# Interface substitutions in a minibinder against a DUF6751 family protein

The target was a DUF6751 family protein from Faecalitalea cylindroides.

Target sequence: MPNPNYTHTITLFHKTIVDKKEVWKASVLSNCFYKCETTVSQNGTDVTKSNTYTVRIPQVSIDVSMDDIIVYGSVNDEIGQGMNATQLLHKYKPDAFRVTSISDNTRYRFGKHIRLGG

Starting binder sequence: MSEQERVEIAKRWIERDYKEYGFKVDSIEFKAEKSKTELEFIANLTDEKGKTGYAILEVEFPTPDSKEEQSVFQDGANGADFFN

Backbone model:
């Protein structure tokens, strides 16, 4: 049975190092799960907002690593063509995040996916 | 929707999915509300060969009040041999 929450499209910006330089590859991935959860806290007059991101990709082989960038939806930007990673994150805030955790759930018979956190 | 209502909905989806996969669902333990849209469970299972084990499950809701179809994600399991 397909998981009914795999209804989102994301764009994955994957970083590699080629000849001592960062090279980014963008991939549009459909049928993913994307969630952004905003927590608002107040300490006296200070209001803080923080976002927690979860992405689940139901593919058993995908090139993803720590510090890659996820953007919600299908986008055609390129990092390294006058835009850097920080500018990309700012352009799509709050609908973009840097990957800070990776969980490999692909070794099981059922429910194979990779979970990304940020 | 209350936490208990979400827990009951999630247990029904877990039971349906794992029975469809061919397991006997021995019990389902609610372990935590990780966020307003994510609940964590452990399902204790028996496979078609009579071997027992468990799965660690996350149930994702589209919104905290959604009664829409929920998705069960398996984020861990007892031993690779049980689920290979």
């Amino acid at each position: 049975m397909p998981n009914p929450n795999y209804t989102h499209t994301i764009t994955l910006f994957h970083k590699t190092i080629v000849d001592k330089k960062e090279v980014w590859k963008a991939s549009v991935l459909s049928n993913c799960f994307y969630k952004c959860e905003t927590t608002v806290s107040q300490n006296g007059t200070d209001v803080t907002k923080s976002n927690t991101y979860t992405v689940r990709i139901p593919q058993v082989s995908i090139d993803v690593s720590m510090d890659d960038i996820i953007v919600y939806g299908s986008v055609n930007d390129e990092i390294g063509q006058g835009m850097n990673a920080t500018q990309l994150l700012h352009k799509y805030k709050p609908d973009a995040f840097r990957v800070t955790s990776i969980s490999d759930n692909t070794r099981y018979r059922f429910g194979k996916h990779i979970r990304l956190g940020g | 929707m209350s936490e208990q209502e979400r827990v009951e909905i999630a247990k029904r989806w877990i039971e349906r999915d794992y029975k469809e996969y061919g397991f006997k669902v021995d019990s389902i333990e609610f372990k935590a509300e990780k966020s307003k849209t994510e609940l964590e469970f452990i399902a204790n299972l028996t496979d078609e060969k009579g071997k027992t084990g468990y799965a660690i499950l996350e149930v994702e809701f589209p919104t905290p009040d959604s009664k829409e179809e929920q998705s069960v994600f398996q984020d861990g399991a007892n031993g690779a041999d049980f689920f290979n």

All structures and outcomes below were predicted by computation, and none was confirmed by experiment.

## 1. D75N

Predicted binding to the target under D75N was preserved. Binder D75, on strand 4, had formed salt bridges with target R56 and R115 and a hydrogen bond with N105. The neutral asparagine only hydrogen-bonded to R56. Binder E58 gained a salt bridge with that arginine, which may have offset the lost charge. The starting design remained the current lead.

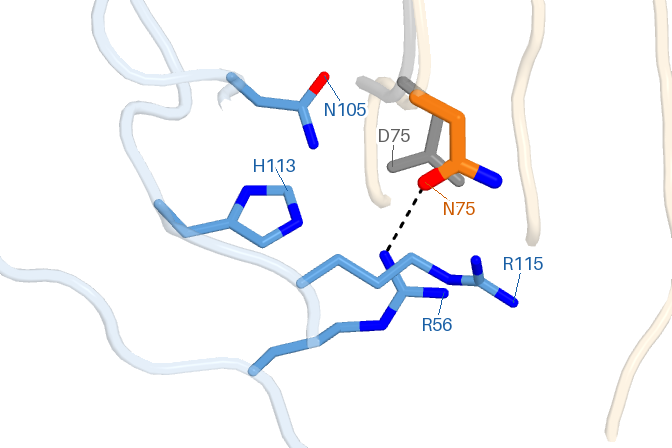
D75N, with the old side chain in gray, the new one in orange and target R56, N105, H113 and R115 in blue. Here and below, any dashes link polar atoms that lie close in one sampled model; the description keeps to bonds found in a majority of the models.

## 2. F73W

F73W made predicted binding about the same. Binder F73, on strand 4, had packed against target N3, Y6, F33 and R56. Tryptophan kept these partners, reached N5 and H113 and hydrogen-bonded to Y6, while binder S35 lost its hydrogen bond to target E37. The site apparently had room for a larger aromatic ring, but F73 was retained.

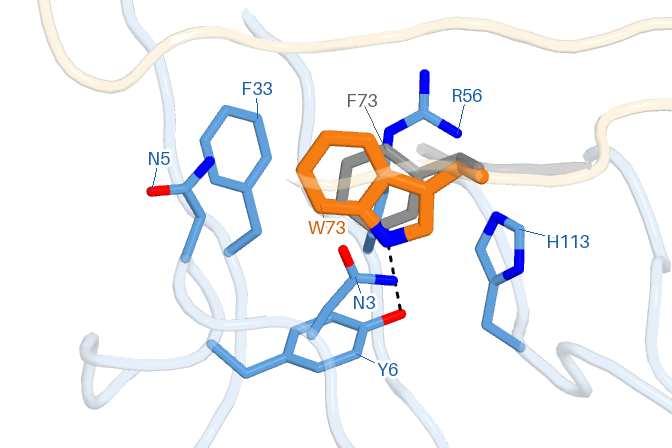
F73W beside target N3, N5, Y6, F33, R56 and H113.

## 3. T37V + A77E

For the T37V + A77E mutant, the predicted result was a loss of binding relative to the current lead. The binder's loop residue T37 had hydrogen-bonded to target K35 and E37, and A77 on strand 4 had rested against target Y108. Valine lacks the threonine hydroxyl, and glutamate brings bulk and charge, so either could have been responsible. The mutant could not be placed reliably on the target, and neither substitution was kept.

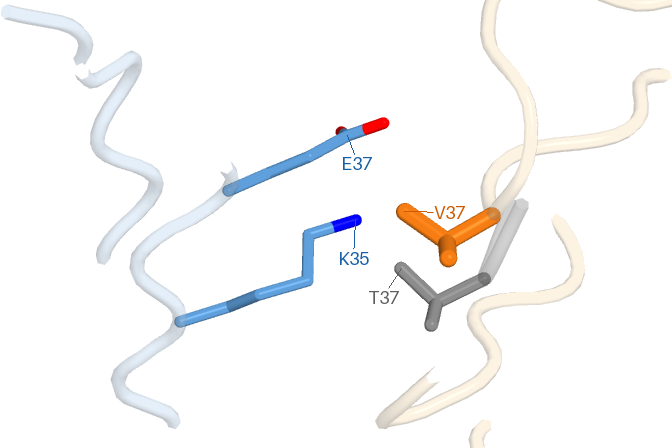
T37V beside target K35 and E37.

## 4. F83R

With F83R, the binder was predicted to hold the target about as tightly as the current lead did. Loop residue F83 had bonded to target R109 through its backbone. Arginine lost those bonds and lay near the like charge of target R107, but the backbones of binder D81 and F82 engaged R109 instead. This rearrangement of the tail may explain the tolerance. F83 was retained.

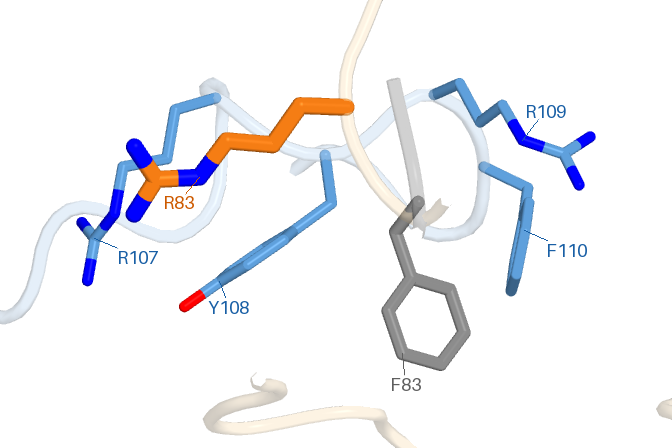
F83R beside target R107, Y108, R109 and F110.

## 5. Y21I + E69F

For Y21I + E69F, predicted binding was steady. On binder helix 1, isoleucine packed against target F110 as Y21 had, and added a backbone hydrogen bond to R109. At loop position 69, phenylalanine lay against target P4 much as glutamate had. Both contacts thus survived a change of side-chain chemistry, and the current lead was unchanged.

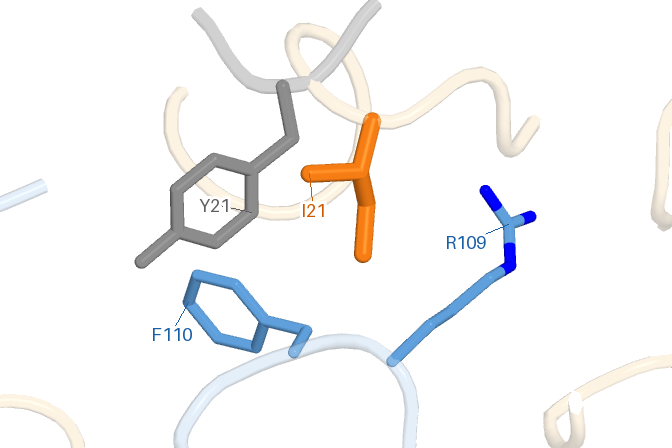
Y21I beside target R109 and F110.

## 6. K34L + F73H

Predicted binding under K34L + F73H was impaired, and no dependable binding mode emerged. Leucine removed the charge of binder K34, on strand 1, from beside target R115, which should have eased repulsion. Histidine put a smaller, more polar ring where F73 had met target N3, Y6, F33 and R56. That seemed the likelier cause, although the two substitutions were not separated. Both were discarded.

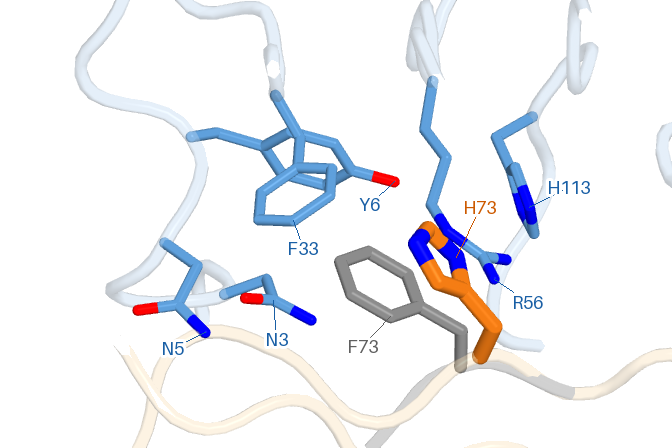
F73H, with the mutant laid onto the earlier design's pose, beside target N3, N5, Y6, F33, R56 and H113.

## 7. Q74V

Q74V made predicted binding stronger. Binder Q74, on strand 4, had only grazed target N105, Y108, F110, G111 and H113. Valine packed against Y108 and G111, and its backbone hydrogen-bonded to N105. Binder D81 also gained a salt bridge with target R109. A compact, nonpolar side chain that favors strands probably seated better against this target loop than flexible glutamine. The mutant became the current lead.

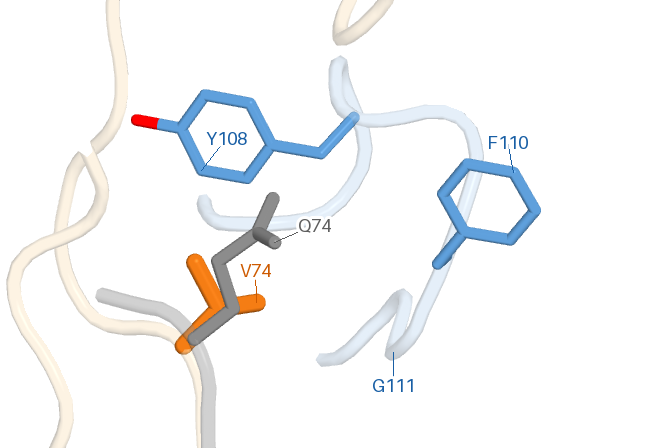
Q74V beside target Y108, F110 and G111.

## 8. E69N + V72I

The E69N + V72I mutant showed a predicted gain in binding over the current lead. The binder's loop residue E69 had packed against target P4, whereas asparagine only brushed P4 and N5. On strand 4, I72 kept the backbone hydrogen bond that V72 had made to target N3. These contacts did not explain the gain, and both substitutions were carried forward.

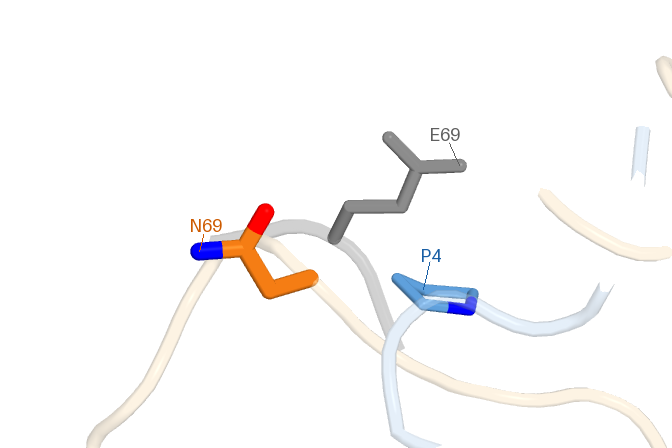
E69N beside target P4.

## 9. D75E

With D75E, the binder was predicted to bind more loosely. Glutamate kept the salt bridges to target R56 and R115 and the hydrogen bond to N105, but lost the aspartate's packing against R115. The backbone hydrogen bond from binder A77 to target Y108 also disappeared. Since asparagine had been tolerated earlier, length may have mattered more than charge, with the extra methylene disturbing the fit of strand 4. D75 was retained.

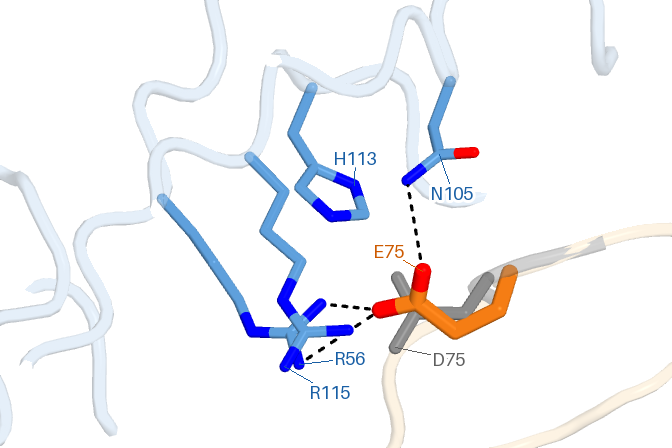
D75E beside target R56, N105, H113 and R115.

## 10. N69L + I72M

For N69L + I72M, predicted binding was far lower. Binder N69 had made only slight contact with target P4 and N5, and I72 had bonded to N3 through its backbone. Methionine lacks the β-branching of valine and isoleucine and might have supported strand 4 less well. With no trustworthy model of the complex, this remained conjecture, and the leucine could not be excluded. Neither was kept.

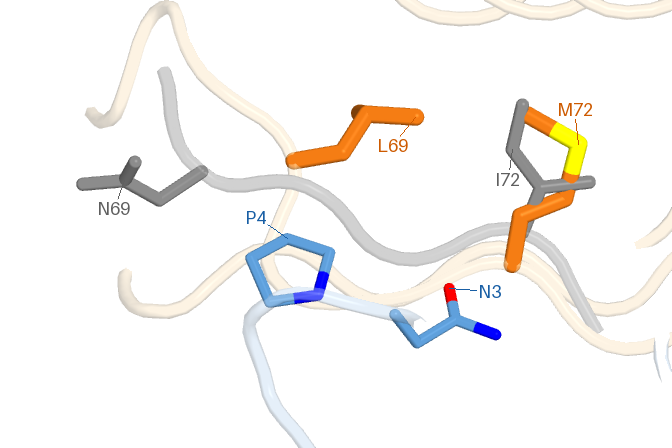
N69L + I72M, with the mutant laid onto the earlier design's pose, beside target N3 and P4.

## 11. S35Y

Predicted binding under S35Y was impaired. Binder S35, on strand 1, had hydrogen-bonded to target E37. Tyrosine gave up that bond and packed against target K35 and E37, while binder S71 and I72 lost contacts with target N3. A bulky ring against this charged patch may have shifted the binder's sheet. S35 was retained.

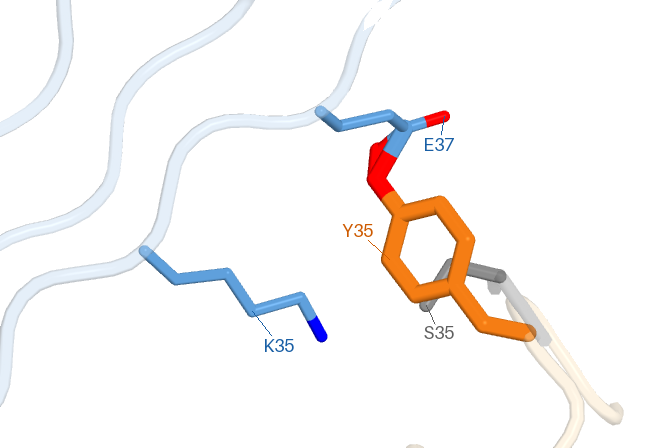
S35Y beside target K35 and E37.

## 12. E60D

E60D made predicted binding stronger. Binder E60, on strand 3, had packed against target F33 and K35 and formed a salt bridge with K35. Aspartate kept the salt bridge and the F33 contact and added a hydrogen bond to target N5. Binder T37 also gained hydrogen bonds to target K35 and E37. The shorter side chain apparently placed its carboxylate well between N5 and K35, and the mutant became the current lead.

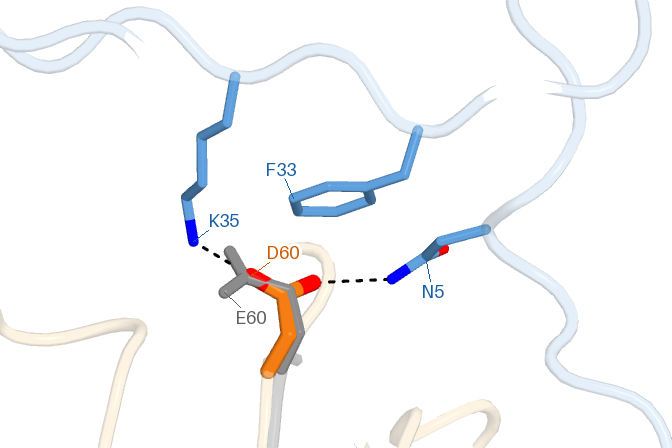
E60D beside target N5, F33 and K35.

## 13. D60W + Q70M

For the D60W + Q70M mutant, the predicted result was a gain over the current lead. Tryptophan gave up the aspartate's salt bridge to target K35 and hydrogen bond to N5, and instead packed against N5 and F33. Loop residue M70, like the glutamine before it, hardly met the target. Binder N69 and S71 gained hydrogen bonds to target N5 and N3, respectively. Burial of the indole ring was a plausible explanation, but it was not tested alone. Both substitutions were carried forward.

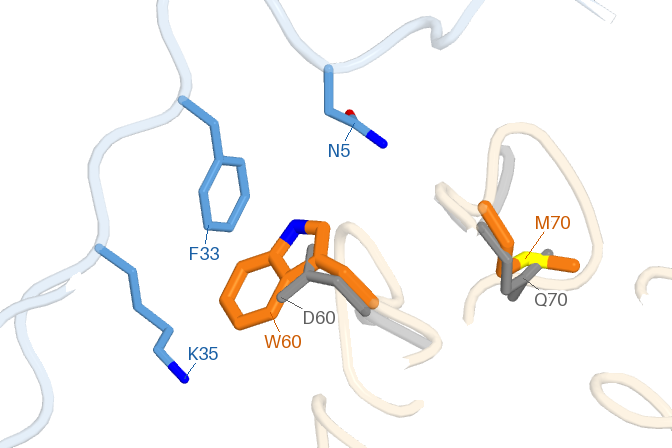
D60W + Q70M near target N5, F33 and K35.

## 14. W60D + F83P

With W60D + F83P, the binder was predicted to bind far more loosely. Aspartate restored the salt bridge to target K35 but lost the packing against N5. In the binder's tail, F83 had by now settled against target R107 and Y108, which proline scarcely reached. Backbone hydrogen bonds from binder A77 to target Y108 and from D81 to R109 were also lost. Because D60 had served in an earlier lead, proline may have added to the damage by constraining the tail. Both substitutions were discarded.

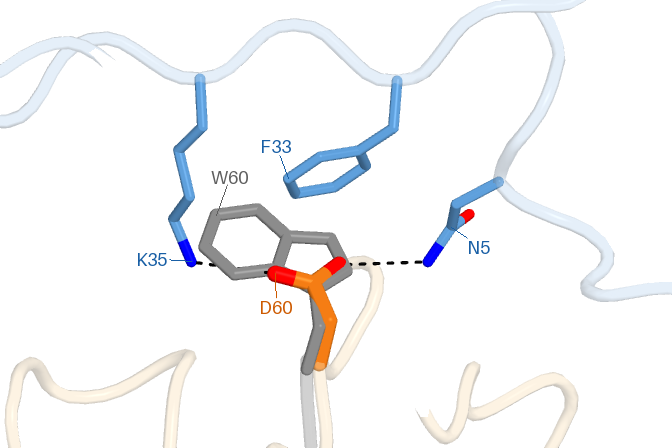
W60D beside target N5, F33 and K35.

## 15. W60Y + D75Y

For W60Y + D75Y, predicted binding was far lower. Binder Y60 packed against target N5 and F33 as tryptophan had. Y75, however, lost the salt bridges to target R56 and R115 and the hydrogen bond to N105, and binder V74 and A77 lost their backbone bonds to target N105 and Y108. This pointed to excess bulk at position 75, in line with D75E, though the effect was not isolated. The current lead was unchanged.

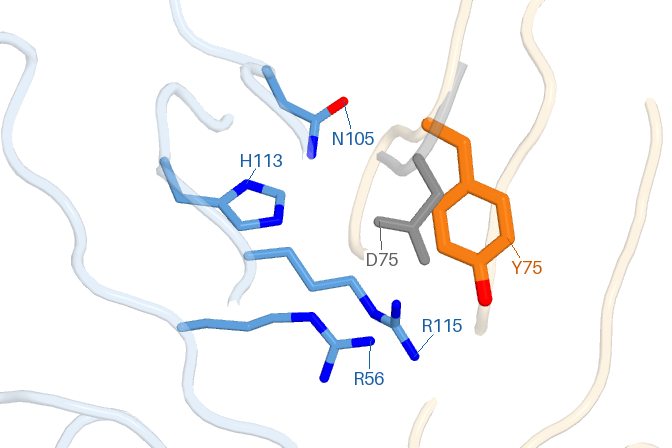
D75Y beside target R56, N105, H113 and R115.

## 16. S35N + F73I

Predicted binding under S35N + F73I was severely impaired, leaving the binder's placement uncertain. Asparagine replaced the small hydroxyl side chain that had bonded to target E37, and isoleucine removed the flat ring that had met target N3, Y6, F33 and R56. Either could have caused the loss, and neither was kept.

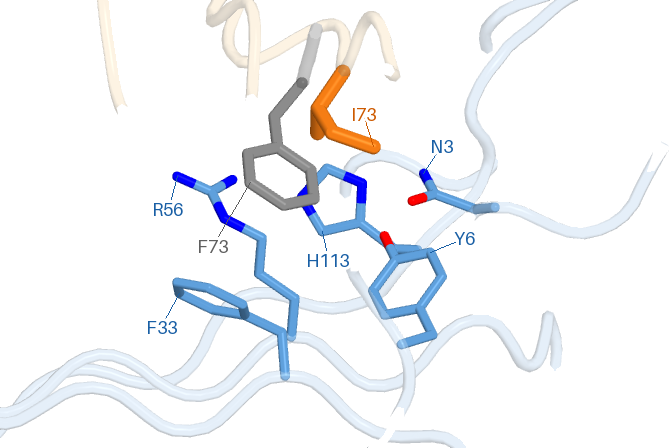
F73I beside target N3, Y6, F33, R56 and H113.

## 17. S71L

S71L made predicted binding much weaker. Binder S71, on strand 4, had hydrogen-bonded to target N3 and N5. Leucine packed against N5 and F33 but could not supply those bonds. Binder W60 also lost contact with target N5, F73 with N3, and V74 with G111. The larger side chain probably crowded its neighbors as well as removing a polar anchor. S71 was retained.

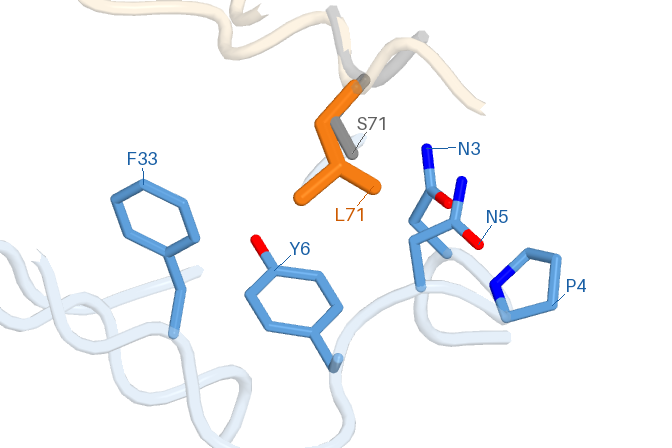
S71L beside target N3, P4, N5, Y6 and F33.

## The resulting design and the target's preferences

The best design overall came from mutant 13 and carried E60W + E69N + Q70M + V72I + Q74V relative to the start. It was predicted to bind far better than the starting design, with a confidently modelled interface.

Final binder sequence: MSEQERVEIAKRWIERDYKEYGFKVDSIEFKAEKSKTELEFIANLTDEKGKTGYAILEVWFPTPDSKENMSIFVDGANGADFFN

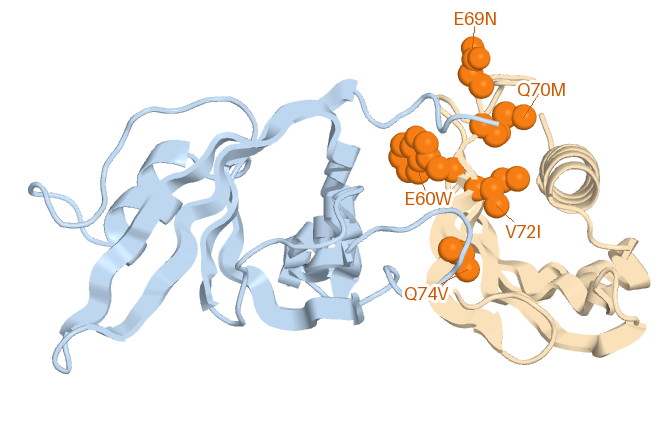
The whole final complex, with the target in pale blue, the binder in pale orange and the side chains that differ from the start as orange spheres.

The predictions favored an interface built around binder strand 4. Position 71 suited a small hydroxyl side chain bonding to target N3 and N5. Position 73 suited phenylalanine or tryptophan against target Y6, F33 and R56. Position 74 favored valine over glutamine against target Y108 and G111. Position 75 suited a short polar residue, aspartate or asparagine, facing target R56.

Around this strand, the models favored serine at binder position 35 for target E37. At position 60, aspartate improved on glutamate, and tryptophan against target N5 and F33 did better still when paired with M70. N69 and I72 likewise helped as a pair. Binder Y21 and F23 covered target F110, E38 paired with target K35, and the tail held target R109 through its backbone.

The predictions argued against bulky residues at binder positions 35 and 71 and against lengthening the side chain at 75. Histidine or isoleucine at 73, methionine at 72, glutamate at 77 and proline at 83 were also suspect, though each was tested only alongside another substitution.